Scientist: The target is a cupin domain-containing protein, with this sequence: MPEITAIDDLTETPHAEVFTQREPRAVRLELDAGDEVPPHTHPGANVVLHLLDGRLDLSLDGETYELAPGDVARFSGEREISPQAVEASTALVVFAPAE

The starting nanobody is: QVQLQESGGGLVQAGGSLRLSCAASGTSISDYAVGWYRQAPGKERELVAGITNLGGTRYADSVKSRFTISRDNAKNTVYLQMNSLKPEDTAVYYCAAFNPEEPATIYWGQGTQVTVSS

Predicted starting complex, target first:
Amino acid sequence: MPEITAIDDLTETPHAEVFTQREPRAVRLELDAGDEVPPHTHPGANVVLHLLDGRLDLSLDGETYELAPGDVARFSGEREISPQAVEASTALVVFAPAE
Amino acid sequence: QVQLQESGGGLVQAGGSLRLSCAASGTSISDYAVGWYRQAPGKERELVAGITNLGGTRYADSVKSRFTISRDNAKNTVYLQMNSLKPEDTAVYYCAAFNPEEPATIYWGQGTQVTVSS
Repeated sequence: MPEITAIDDLTETPHAEVFTQREPRAVRLELDAGDEVPPHTHPGANVVLHLLDGRLDLSLDGETYELAPGDVARFSGEREISPQAVEASTALVVFAPAE
Repeated sequence: QVQLQESGGGLVQAGGSLRLSCAASGTSISDYAVGWYRQAPGKERELVAGITNLGGTRYADSVKSRFTISRDNAKNTVYLQMNSLKPEDTAVYYCAAFNPEEPATIYWGQGTQVTVSS
């Protein structure tokens, strides 16, 4: 049986686990305008971030990349990551083992 | 539930020093990413310094070399040492923390006022 989740039904913010299984791990990121996540890393993972709605400034190792809805970013989880919402934003974040 | 309490703020003369503390309760923050943020009246909140879940540190350009973030896991506390303070450092300082492996919420302290007089 596949695990199927309606993203809009999740209630936890800023992060909600999309599936109970962690391989692959998927998280919904939901930030209000002006909110941000402290700089952090995801050791051992590669990260795919798909901005579904809003406008997000993604900081990677201190360099900022502006994302618009529909943009997909791929980066190493070893990088220092800090997303900041320019507008209220919803993103899907998927983690894959780097090894 | 994690709770964060900032302390160490106050009034200080320009050129002086303060050490802010962010004490956590409810869990060990040794695996947490922690950021110090500040907000001056009428301005947006900005990151001042961060320490990642792996211990890497980052500083805003405006405070680089003057401020130092550190973590004491035995005391479950993150510090911000602020040296060579300037009037433009005047703000409410907040700590924020989360665990990237248990990320549902970002915990924020209530803030501590720092006022630097000329």

Colleague: Every structure and outcome here is computed, with effects on binding predicted from modelled interfaces rather than measured.

Scientist: What happens with glycine in place of the binder's Phe98?

Colleague: Predicted affinity is far lower. Phe98, numbered sequentially along the chain, sits in CDR3 and rests against the target's His15, Val37, Pro38 and His40. Glycine removes the ring, and the mutant has no reliable docked position, suggesting that this side chain anchors the interface.

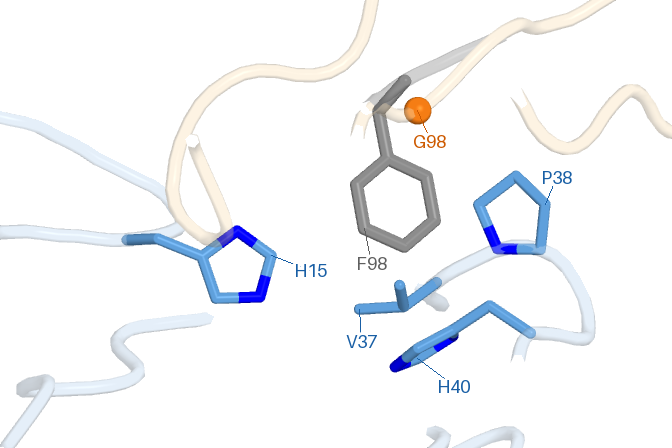
Glycine in place of Phe98, overlaid on the earlier pose near target His15, Val37, Pro38 and His40, with the old side chain gray, the new orange and the target blue. The close-ups each come from a single predicted structure, whose polar contacts are dashed; some don't hold up in repeat predictions, and the text doesn't count them.

Scientist: How about leucine in place of Asn53 in CDR2, with arginine in place of Ala104 in CDR3?

Colleague: That scores far below the incumbent, still the starting design. Asn53 hydrogen-bonds to the target's Thr41, including its backbone, which a leucine side chain cannot do. Ala104 lies against target Glu12, where arginine might seem welcome, but no convincing complex forms. Either swap could be responsible.

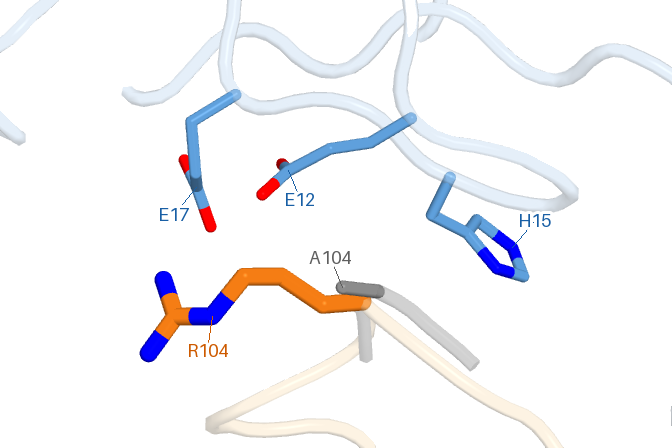
Arginine in place of Ala104, with target Glu12, His15 and Glu17.

Scientist: And arginine in place of Asn53, alone?

Colleague: It ranks far worse, with no dependable pose. Arginine can donate hydrogen bonds, but it is long and charged, and probably cannot reproduce the short amide's fit against target Thr41.

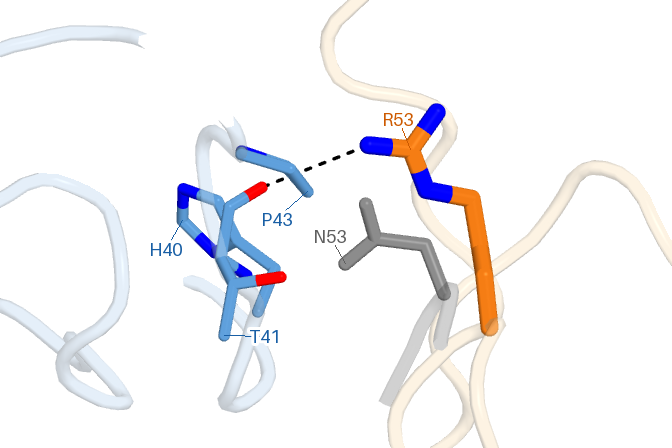
Arginine in place of Asn53, with target His40, Thr41 and Pro43.

Scientist: What about serine in place of Ala33 in CDR1, plus valine in place of Ile106 in CDR3?

Colleague: Predicted affinity decreases. Serine keeps alanine's contact with target His40. The shorter valine still meets target Val37 and Pro38 but no longer reaches Pro14. The binder's Asn53 also loses its hydrogen bonds to Thr41. Those losses plausibly explain the drop, though neither swap is isolated.

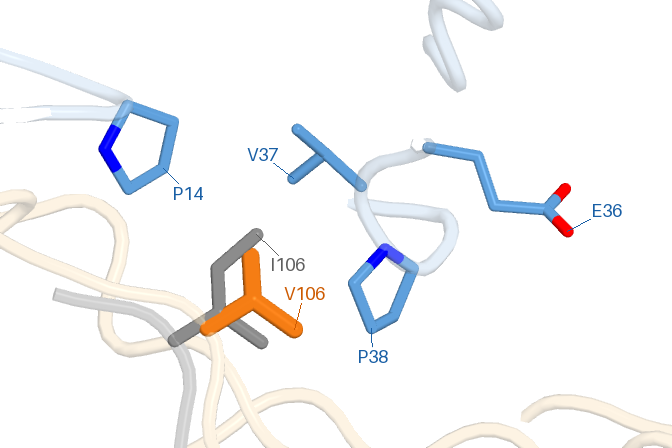
Valine in place of Ile106, with target Pro14, Glu36, Val37 and Pro38.

Scientist: Take leucine in place of Pro100 and valine in place of Ala104, both in CDR3.

Colleague: The mutant ranks far lower and finds no trustworthy pose. In the incumbent, Pro100 leans on target His40 while its backbone hydrogen-bonds to Arg25. Losing proline's rigidity could unsettle the loop, or the added bulk at either position could crowd it.

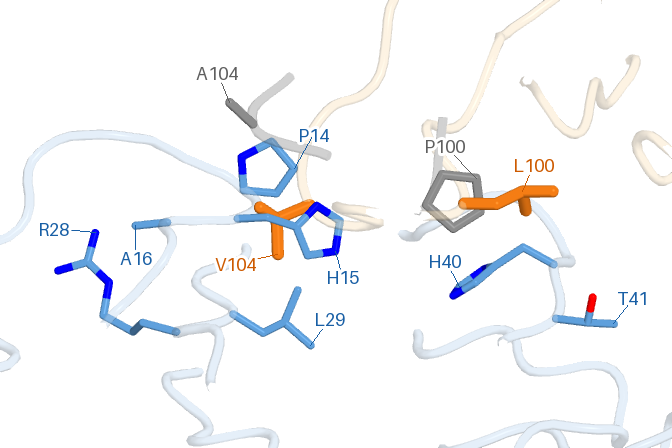
Leucine in place of Pro100 and valine in place of Ala104, overlaid on the earlier pose near target Pro14, His15, His40 and Thr41.

Scientist: What of leucine in place of Pro103, with lysine in place of Thr105, also in CDR3?

Colleague: Predicted affinity is higher, and this becomes the incumbent. Leucine keeps proline's backbone hydrogen bond and side-chain contact with target His15, and extends to Arg25, His42 and Phe95. Lys105, like the threonine, only grazes the target. The backbone bond to Arg25 passes from the binder's Pro100 to Glu101 and Glu102, and framework Tyr37 gains a hydrogen bond to target Glu36. Leucine's wider reach may help, but the swaps share the credit.

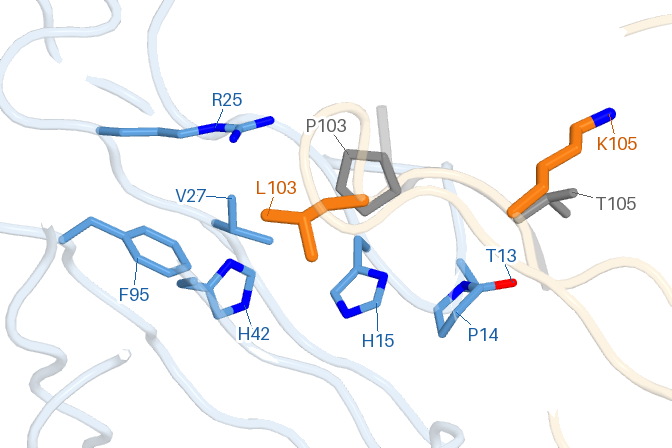
Leucine in place of Pro103 and lysine in place of Thr105, with target Pro14, His15, Arg25, His42 and Phe95.

Scientist: With those carried forward, what does phenylalanine in place of Leu54 do?

Colleague: It scores far below the incumbent. This CDR2 leucine nestles against target Thr41 and Pro43, whereas the ring meets only Pro43. The binder's Tyr37 also loses its bond to Glu36, and Arg58 its snug contact with Glu80. The larger, flat side chain may shift the whole binder.

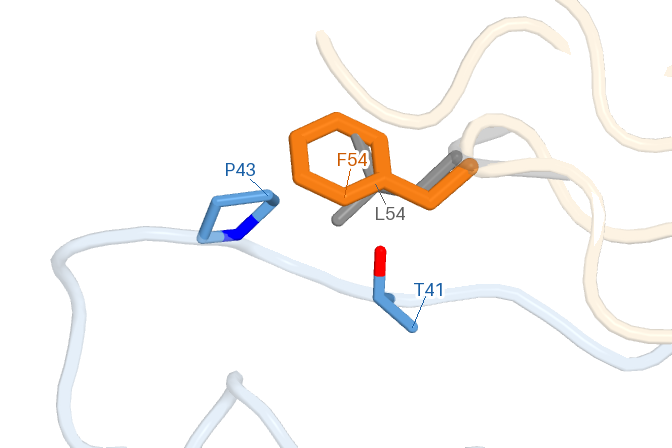
Phenylalanine in place of Leu54, with target Thr41 and Pro43.

Scientist: Suppose we have glutamine in place of Asn53 and proline back in place of Leu103.

Colleague: That ranks worse. Glutamine preserves the hydrogen bonds to target Thr41, but proline gives up leucine's contacts with His15, Arg25, His42 and Phe95 and merely brushes Glu17. Tyr37's bond to target Glu36 goes too. The cost could come from the rearranged CDR3, the longer amide, or both.

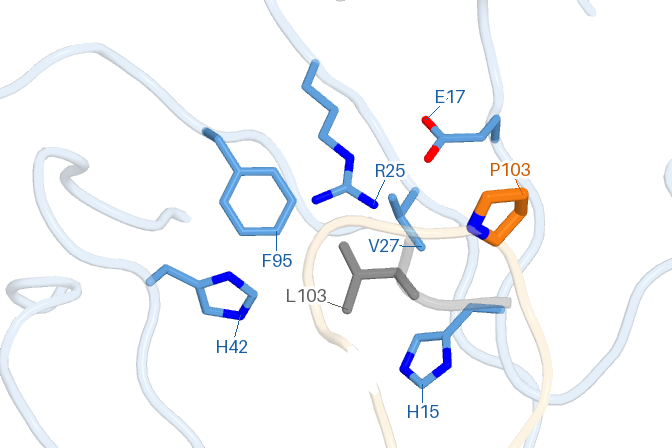
Proline in place of Leu103, with target His15, Glu17, Arg25, His42 and Phe95.

Scientist: How does tyrosine in place of Thr52 in CDR2 fare?

Colleague: Predicted affinity falls sharply. Threonine tucks against the target's Pro39, His40 and Glu80, and with tyrosine the binder has no settled placement. The space is probably too tight for an aromatic ring.

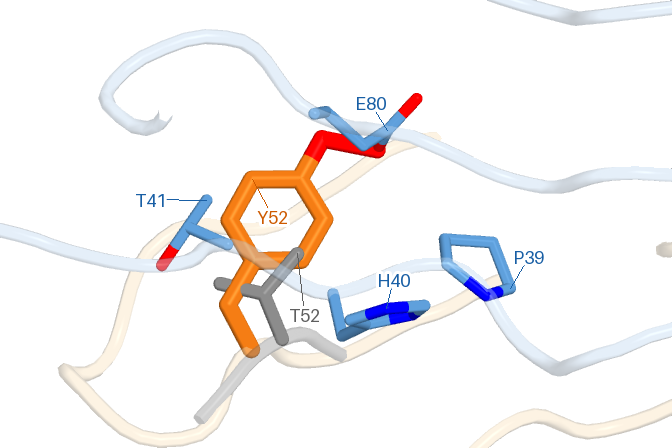
Tyrosine in place of Thr52, with target Pro39, His40, Thr41 and Glu80.

Scientist: And asparagine in place of Thr52?

Colleague: This one ranks higher and is the new incumbent. Asparagine gives up threonine's contacts with target Pro39 and His40 but stays against Glu80 and now hydrogen-bonds to it. A compact amide donating to a carboxylate seems to be worth more than the lost packing.

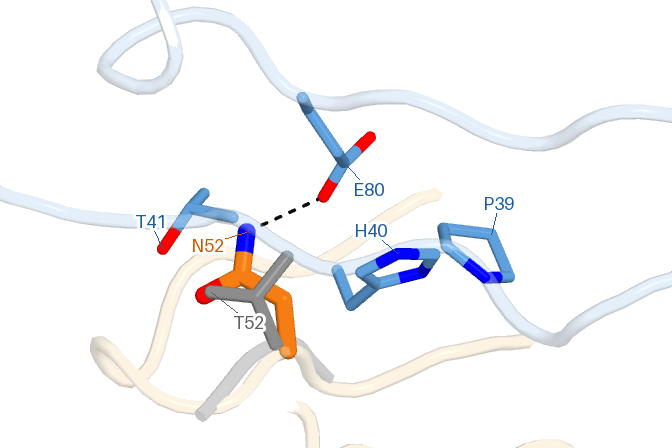
Asparagine in place of Thr52, with target Pro39, His40, Thr41 and Glu80.

Scientist: Then what about arginine in place of Asn52, together with alanine in place of Pro100?

Colleague: Predicted affinity is much lower. Arginine forms a salt bridge with target Glu80, and alanine still touches His40 as proline does. But the binder's Ala33 loses His40, Tyr37 its bond to Glu36, and Asn53 its bond to the Thr41 backbone. A long arginine or a looser CDR3 might displace them, and the salt bridge does not compensate.

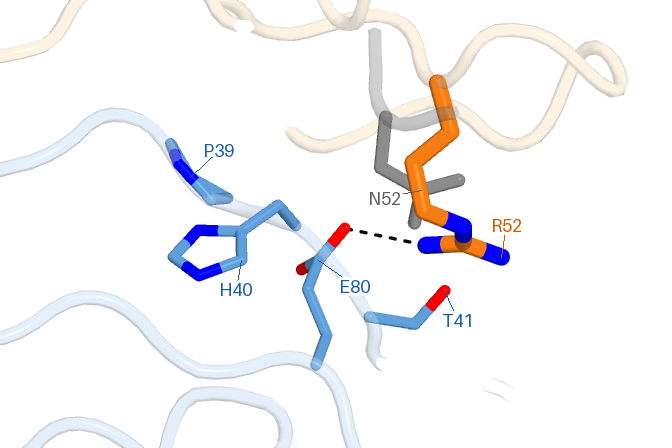
Arginine in place of Asn52, with target Pro39, His40, Thr41 and Glu80.

Scientist: Does isoleucine in place of Ser28 change anything?

Colleague: It ranks about level with the incumbent, which stays. Neither residue at this CDR1 position makes lasting contact with the target, so the added hydrophobic surface presumably has no partner.

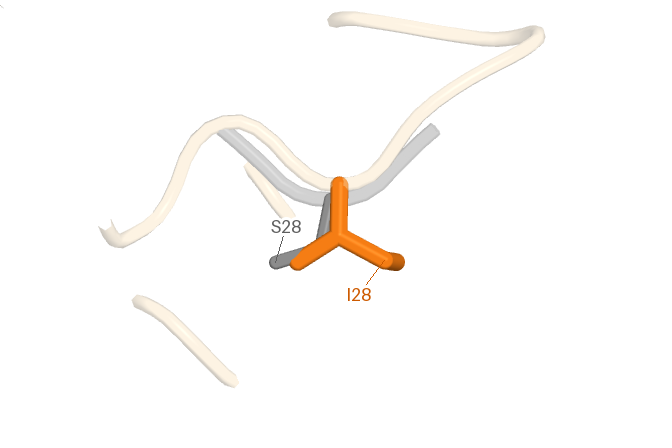
Isoleucine in place of Ser28, with no target residue near enough to draw.

Scientist: What about serine in place of Gly56 in CDR2?

Colleague: Predicted affinity is essentially unchanged, so glycine stays. Both residues only skim target Glu80, and the new hydroxyl finds no steady hydrogen bond to the target.

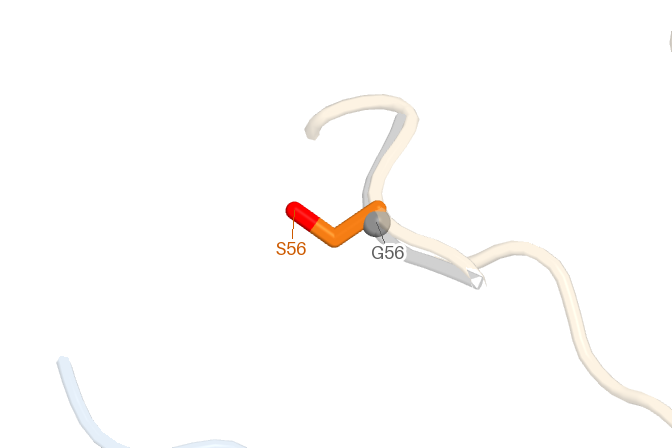
Serine in place of Gly56, with no target residue near enough to draw.

Scientist: And glutamate in place of Leu103?

Colleague: It scores about the same, and leucine is retained. Glutamate loses leucine's contacts with target His15, Arg25, His42 and Phe95, and only just reaches Glu17. Meanwhile, the backbones of the binder's Pro100 and Glu101 gain hydrogen bonds to Arg25 and Arg22, respectively. These may offset the loss, so leucine's packing appears dispensable.

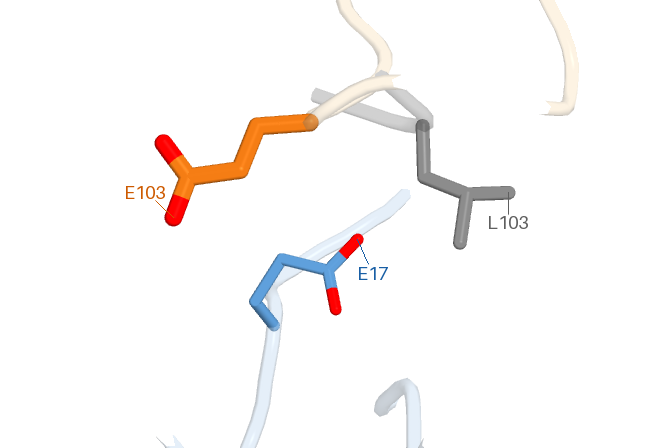
Glutamate in place of Leu103, with the old binder overlaid on the new pose near target Glu17.

Scientist: How about glycine in place of Ala33, with asparagine in place of Glu102 in CDR3?

Colleague: The pair ranks below the incumbent. Without alanine's methyl, position 33 has only glancing contact with target His40. Asn102 loses the backbone bond that glutamate makes to target Arg25, and removes a negative charge beside that arginine. Other contacts shuffle, and either swap could account for the decline.

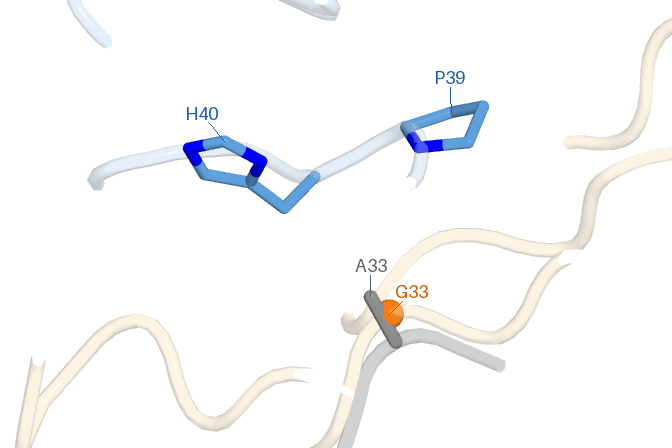
Glycine in place of Ala33, with target Pro39 and His40.

Scientist: What does threonine in place of Ala104 do?

Colleague: Predicted affinity increases, making this the incumbent. Threonine, like alanine in this design, hardly meets the target, so its own contacts don't explain the gain. Nearby, the binder's Glu102 gains a salt bridge with target Arg22, while Leu103 picks up Val27 and loses both His42 and its backbone bond to His15. The benefit may come from repositioning the loop.

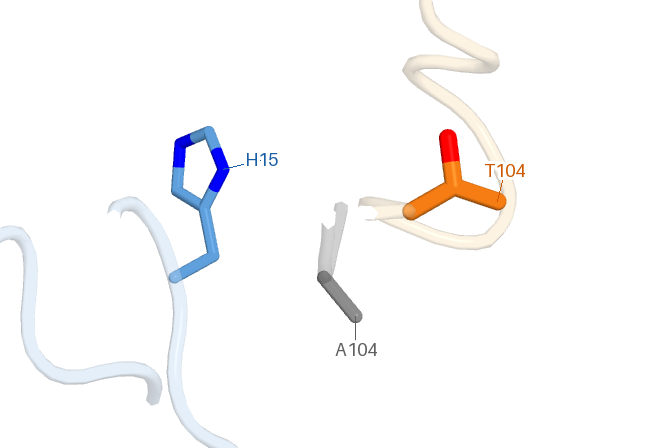
Threonine in place of Ala104, with target His15.

Scientist: And histidine in place of Asn52, with arginine in place of Phe98?

Colleague: That ranks far lower, without a credible bound arrangement. Histidine replaces the amide bonded to target Glu80 with a bulkier ring. Arginine puts a charge where phenylalanine lies among His15, Val37, Pro38 and His40. Both are plausible liabilities, and their effects can't be separated.

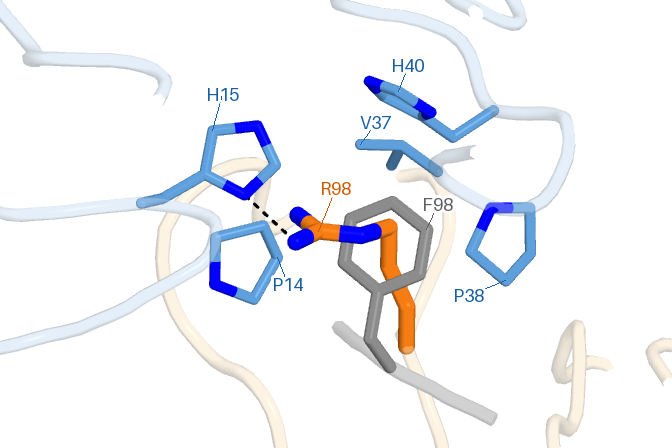
Arginine in place of Phe98, with target Pro14, His15, Val37, Pro38 and His40.

Scientist: Which design comes out best overall?

Colleague: The one carrying asparagine in place of Thr52, leucine in place of Pro103, threonine in place of Ala104 and lysine in place of Thr105. It ranks far above the start, with a confidently modelled interface. Its sequence is: QVQLQESGGGLVQAGGSLRLSCAASGTSISDYAVGWYRQAPGKERELVAGINNLGGTRYADSVKSRFTISRDNAKNTVYLQMNSLKPEDTAVYYCAAFNPEELTKIYWGQGTQVTVSS

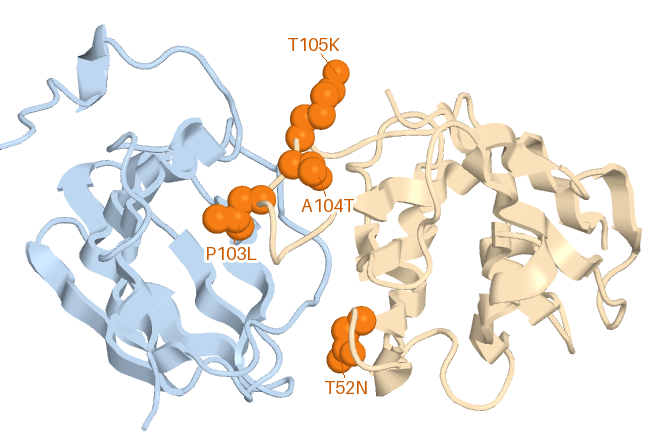
The whole final complex, with the target pale blue, the binder pale orange and side chains that differ from the start as orange spheres.

Scientist: So what does this target want from a binder?

Colleague: The predictions favor close coverage of the target's loop from Glu36 to Pro43. The binder's Phe98 supplies a central aromatic ring, with Ile106 reaching Pro14, Val37 and Pro38, and Ala33 and Pro100 resting on His40. From the framework, Tyr37 hydrogen-bonds to Glu36 and Leu47 meets Pro39.

In CDR2, they favor compact amides, Asn52 for target Glu80 and Asn53 for Thr41, with Leu54 against Pro43 and Arg58 pairing with Glu80. In CDR3, the backbones of Glu101 and Glu102 hold target Arg25, and Glu102's charge complements Arg22. Threonine is preferred to alanine at 104, while 103 accepts leucine or glutamate, and the swaps at 28 and 56 make little difference.

The predictions argue against stripping the ring from 98, putting large side chains at 52, placing arginine at 53 or introducing phenylalanine at 54. Changes at 33, 100, 102 and 106 also call for caution, although they rank lower only as parts of paired swaps.